The target is a Mu transposase domain-containing protein from Bacillales, possibly a single domain of it: MYEIATWKKATVQLDYHIFIDQMYYSVPYDYVRYQVDIRVTPAIVEIFYKTFRIASHKRLYGAAGQRSTNMDHMPKEHKQFVELDREYILEGRTLYSDIN

The starting design, an 84-residue minibinder, is the first parent: QNPFSPQAIAIVEEYLEKVENDDDPDDPEVFKNIVEDIVKKNGPSGVDKSFLKYVHYKVSSAKSEEERLLVKHLYFRSLRILKQ

A model of the two together, with the target as the first chain:
Amino acid sequence: MYEIATWKKATVQLDYHIFIDQMYYSVPYDYVRYQVDIRVTPAIVEIFYKTFRIASHKRLYGAAGQRSTNMDHMPKEHKQFVELDREYILEGRTLYSDIN
Amino acid sequence: QNPFSPQAIAIVEEYLEKVENDDDPDDPEVFKNIVEDIVKKNGPSGVDKSFLKYVHYKVSSAKSEEERLLVKHLYFRSLRILKQ
Repeated sequence: MYEIATWKKATVQLDYHIFIDQMYYSVPYDYVRYQVDIRVTPAIVEIFYKTFRIASHKRLYGAAGQRSTNMDHMPKEHKQFVELDREYILEGRTLYSDIN
Repeated sequence: QNPFSPQAIAIVEEYLEKVENDDDPDDPEVFKNIVEDIVKKNGPSGVDKSFLKYVHYKVSSAKSEEERLLVKHLYFRSLRILKQ
């Protein structure tokens, strides 16, 4: 017995997610702005670039706009970005407190 | 007095202008090449700590979600290129 699958296309958004059937699914950040093929079954959402599966998710149901995010898809440089944000905030506080 | 490098400001402005005037917005290679070309043009001296601090500031001060995500993309890609 075989499962019924639907194929769709989507472009990977700048936040490294695709939007399919009113739900968001993450894709490795390297594919941002690339067009991907999506295999949708009742249980899973599989995401392909050309012939290679690049992500797999449990299918989301219910309220629109839910997100399935695999943390391994996040850009590795994100940690450095967060650390720099802390330094900037501390510098800004010191500077502005002197002005007051 | 502006604490940021004039070169850093110019790089971000060039990036945002090129992305806005993209000849083929649906081609991800053009989008990817914009960052690579800017990093190659300016070299390691243009994409240094001062540049990364300015890019971070622009993310914090962005006026739209799209601009914020674009500037974050510039940051992530630039850092990855420099680490090669």

The site spans target L14 and D15, target Y29 to Y34, and a largely helical stretch from target P75 to Y88. Residues not labelled "target" are the binder's. All structures and binding effects here are computed, and none has been checked by experiment.

## Mutant 1

E29 hydrogen-bonds to target Y34, and F31 rests against target L14 and R33. Does E29K with F31Q strengthen the binder's hold?

Result: No, predicted binding gets much weaker, with no reliable docking. Reversing a charge and losing a hydrophobic ring could each contribute.

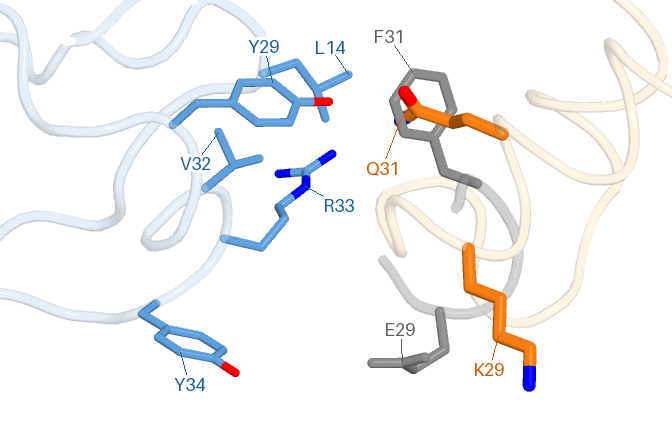
E29K and F31Q near target L14, R33 and Y34, with old side chains gray, new ones orange and target residues blue. Throughout, dashed lines are the polar contacts of just the one model drawn; some don't hold up in repeat predictions, and the text doesn't count them.

## Mutant 2

P28 touches target R33 and Y34, while F76 nestles among target Y29, P75, E77, H78 and F81. Is P28I with F76L favourable or unfavourable?

Result: Strongly unfavourable in the prediction, leaving the binder's placement uncertain. Leucine may underfill the ring's space, or the loop may need proline's rigidity.

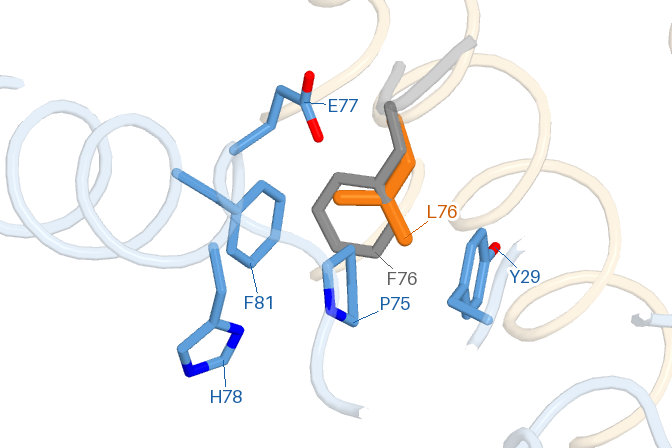
F76L, overlaid on the parent's pose, among target Y29, H78 and F81.

## Mutant 3

In helix 4, H73 grazes target Y29, and Y75 lies against target F81. Does H73Y with Y75F damage the interface?

Result: No, predicted binding benefits greatly, and this becomes the parent. Y73 meets target Y29 and V32, and F75 meets target Q80 and F81. Broader aromatic packing plausibly outweighs K83's lost hydrogen bond to target Q80.

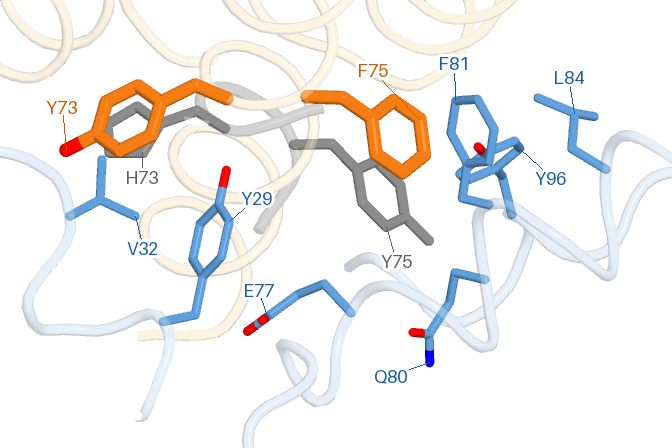
H73Y and Y75F beside target Y29, V32, Q80 and F81.

## Mutant 4

Loop residue P3 makes no lasting target contact, whereas L79 touches target E77 and Q80. How does P3N with L79I look for binding?

Result: Unremarkable, with predicted binding about unchanged, so the parent stays. Similarly sized isoleucine keeps both contacts, though F76 loses target F81.

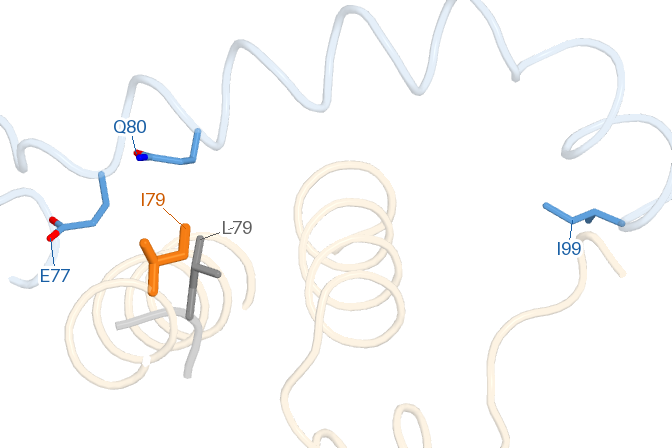
L79I beside target E77 and Q80.

## Mutant 5

K32 packs against and hydrogen-bonds to target Y34, and K53 leans on target L84. Does K32Q with K53D reduce binding?

Result: Yes, it reduces predicted binding. Q32 keeps both interactions, but D53 only brushes target L84 and Y88, and E29's bond to target Y34 disappears. Short, charged aspartate probably suits this hydrophobic patch poorly.

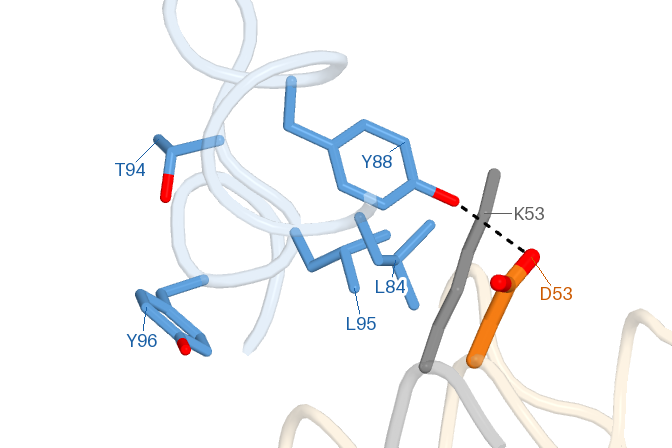
K53D near target L84 and Y88.

## Mutant 6

F31 touches target L14 and R33. H56, in helix 3, contacts target F81, L84, D85 and Y88, hydrogen-bonding to target D85 and the target F81 backbone. Does F31E with H56I strengthen the binder's hold?

Result: No, modelled binding gets far weaker, and no dependable complex emerges. Isoleucine cannot supply histidine's hydrogen bonds, and glutamate may sit badly beside target L14.

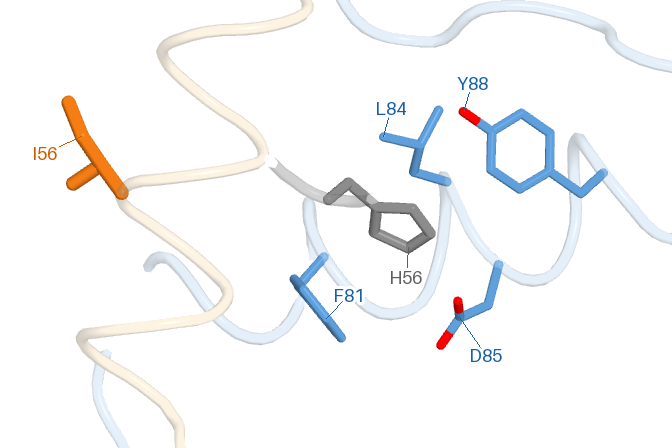
H56I, overlaid on the parent's pose, near target F81 and D85.

## Mutant 7

L69 sits against target loop residues L14 and D15, while L82 lacks a consistent target contact. Is L69Y with L82M favourable or unfavourable?

Result: Predicted to be very unfavourable, with no convincing bound arrangement. Tyrosine may crowd the target loop, although L82M could also disturb helix 4.

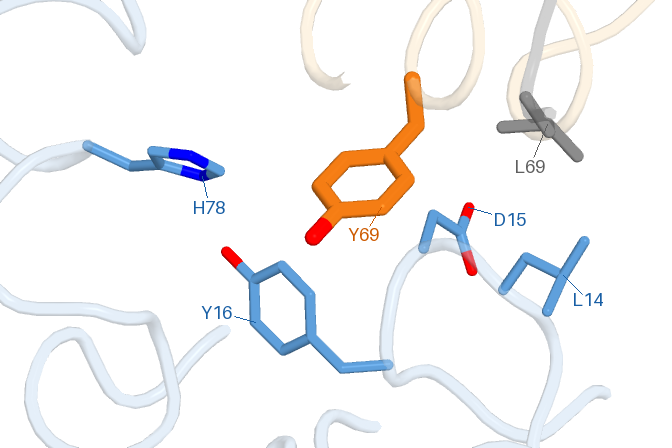
L69Y beside target L14 and D15.

## Mutant 8

K49 has no regular partner on the target, and K72 skims target Y29 and F81. Does K49N with K72R damage the interface?

Result: Yes, binding is expected to suffer. R72 only grazes target Y29 and H78, and H56 loses target Y88. These small shifts offer no clear explanation.

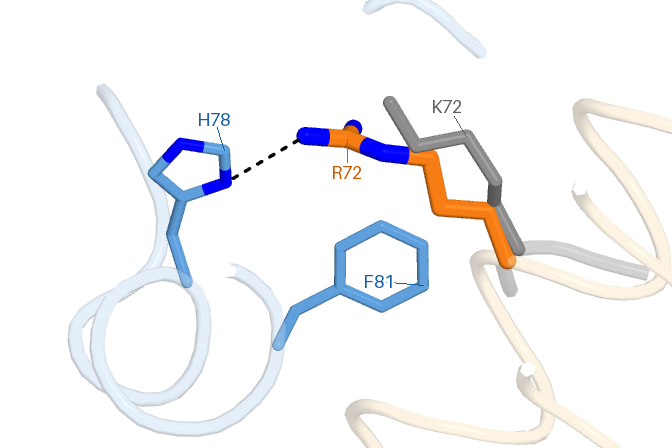
K72R near target H78 and F81.

## Mutant 9

L69 contacts target L14 and D15, and Y73 contacts target Y29 and V32. How does L69A with Y73F look for binding?

Result: Poor; predicted binding deteriorates sharply. A69 retains only target L14, and F73 only target Y29. Hydrogen bonds from K32 to target Y34 and H56 to target D85 also vanish. Trimming both side chains probably loosens the fit.

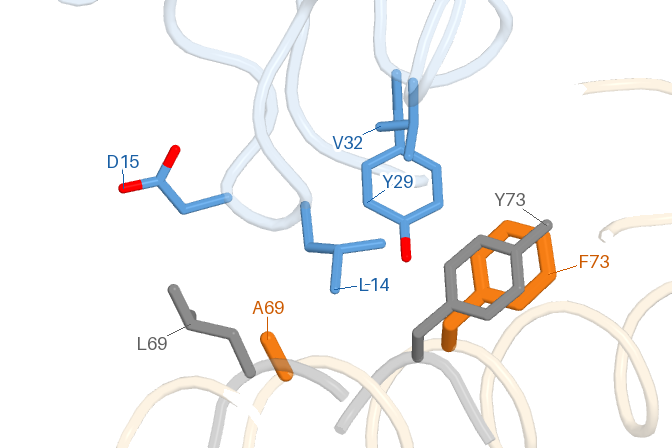
L69A and Y73F near target L14, D15, Y29 and V32.

## Mutant 10

F75 lies against target Q80 and F81, and L79 against target E77 and Q80. Does F75P with L79M reduce binding?

Result: Yes, computed binding falls steeply, and the binder cannot be placed reliably. Proline lacks the backbone hydrogen-bond donor that helices use and may distort helix 4, though its effect is not isolated.

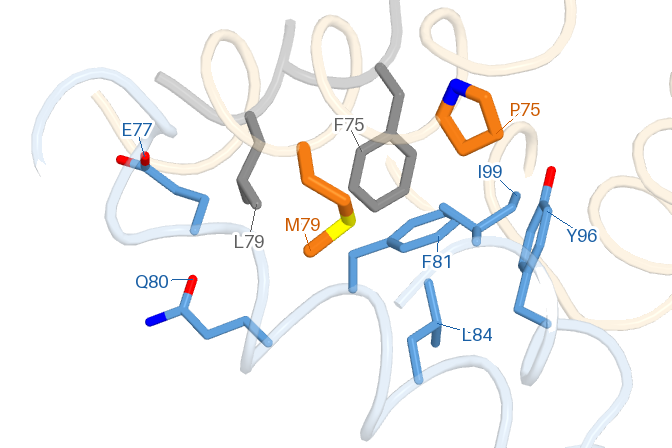
F75P and L79M near target E77, Q80 and F81.

## Mutant 11

L52, in helix 3, just reaches target L84, and S78 makes no stable target contact. Does L52K with S78A strengthen the binder's hold?

Result: Yes, it strengthens predicted binding, and both substitutions enter the parent. K52 only brushes target Q80 and L84, and A78 gains no partner. K32's hydrogen bond moves from target Y34 to the target D30 backbone, Q84's backbone bonds to target Q80, and H56 reaches target Y96. Target F81 loses its bond to H56 and its packing with F76. The cause is unclear, though alanine may stabilize helix 4.

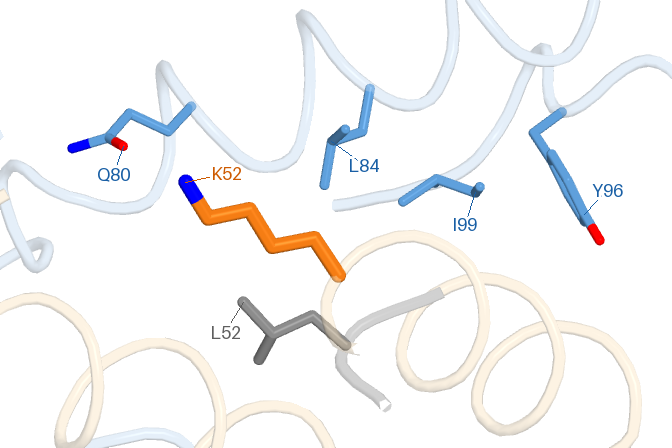
L52K near target Q80 and L84.

## Mutant 12

F31 rests on target L14 and R33, and L79 on target E77 and Q80. Is F31G with L79Y favourable or unfavourable?

Result: Unfavourable, as modelled. Y79 keeps both partners, but G31 has none, and the bonds recently gained by K32 and Q84 disappear. Glycine may leave a gap and loosen helix 2.

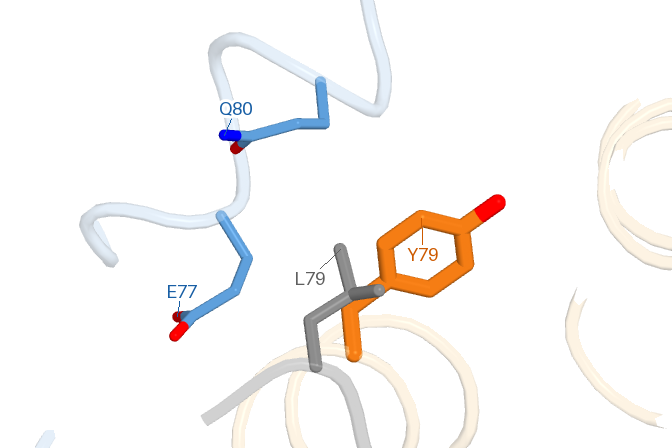
L79Y beside target E77 and Q80.

## Mutant 13

Y73 touches target Y29 and V32, and F75 now spans target Q80, F81 and L84. Does Y73R with F75M damage the interface?

Result: Yes, predicted binding suffers badly, with no trustworthy docking. Two flexible chains probably cannot reproduce the packing of two flat rings.

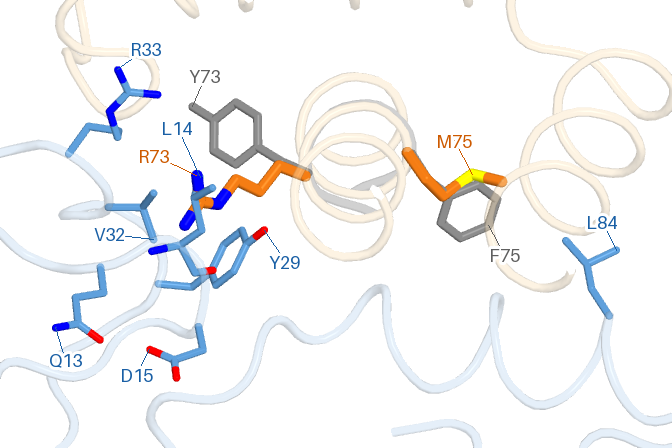
Y73R and F75M, overlaid on the parent's pose, near target Y29, V32 and L84.

## Mutant 14

P3 still lacks a steady target partner, and F31 touches target L14 and R33. How does P3N with F31L look for binding?

Result: Promising: predicted binding improves, giving a new parent. L31 touches only target R33, and K52 hydrogen-bonds to target Q80, while K32 loses target D30 and Y34, and H56 loses target Y96. P3N was part of neutral mutant 4, so F31L is the likelier cause, though the contacts do not show why.

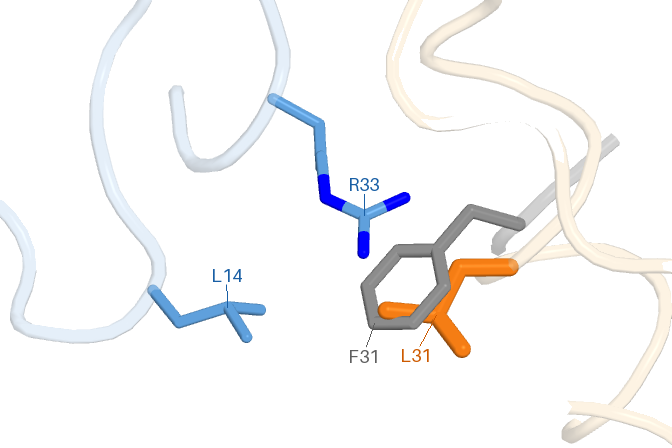
F31L beside target L14 and R33.

## Mutant 15

L31 leans on target R33, and Y73 on target Y29 and V32. Does L31F with Y73E reduce binding?

Result: Yes, it reduces modelled binding. F31 keeps target R33, and E73 trades tyrosine's packing for a salt bridge to that arginine. D23 loses its own bridge there, positive R77 comes close to target R33, and H56 loses target F81 and L84. The new ion pair apparently cannot repay these costs.

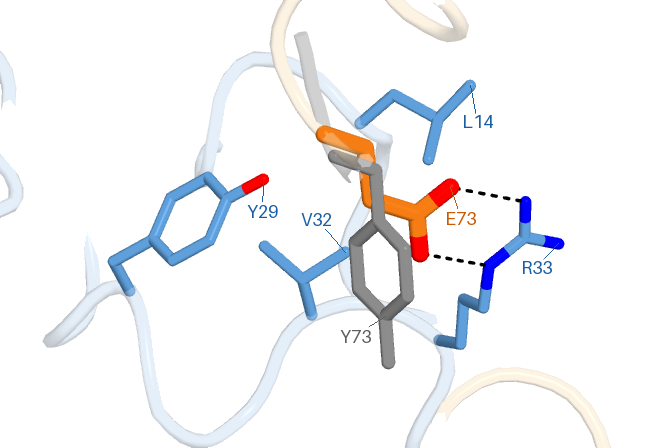
Y73E near target Y29, V32 and R33.

## Mutant 16

Q1 has no lasting target contact, and F75 meets target Q80, F81 and L84. Does Q1N with F75Y strengthen the binder's hold?

Result: No, predicted binding stays roughly where it was, and the parent is kept. Y75 touches only target F81, but K52 and V55 now pack there too, perhaps compensating. Tolerance of either ring suggests that H73Y drives the gain in mutant 3.

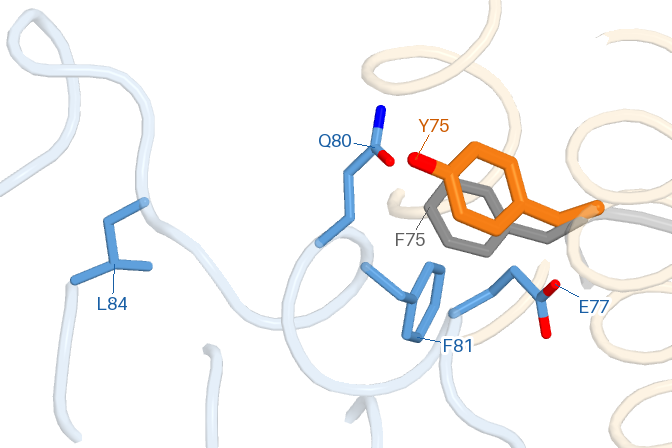
F75Y near target Q80, F81 and L84.

## What the predictions favour

The best design carries P3N, F31L, L52K, H73Y, Y75F and S78A, and is predicted to bind far better than the start: QNNFSPQAIAIVEEYLEKVENDDDPDDPEVLKNIVEDIVKKNGPSGVDKSFKKYVHYKVSSAKSEEERLLVKYLFFRALRILKQ

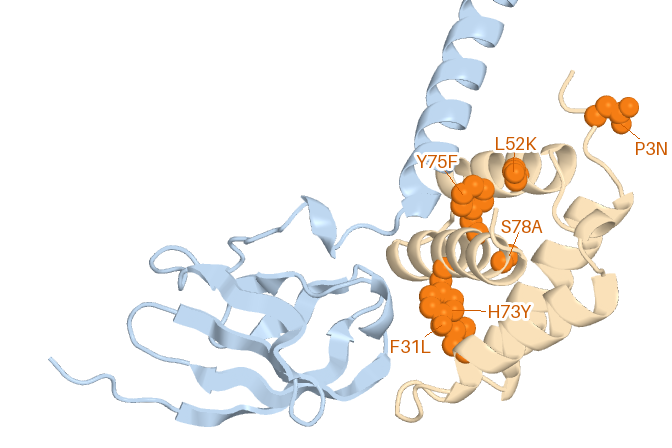
The final complex, with the target pale blue, the binder pale orange and substituted side chains as orange spheres.

The predictions favour a hydrophobic face on helix 4: tyrosine at 73 against target Y29 and V32, either phenylalanine or tyrosine at 75 against target F81, and phenylalanine at 76 beside target H78. Leucine suits 69, leucine or isoleucine suits 79, and in helix 2 a hydrophobic residue, apparently best leucine, suits 31.

Polar contacts surround this core: H56 with target D85, E29 with target Y34, K52 with target Q80, D23 with target R33, and R80 with target D30 and E77.

Because substitutions come in pairs, individual warnings are inferences. The predictions disfavour charge at 73, proline at 75, aspartate at 53, polar residues or glycine at 31, large size changes at 69, and aliphatic replacements for H56 or F76.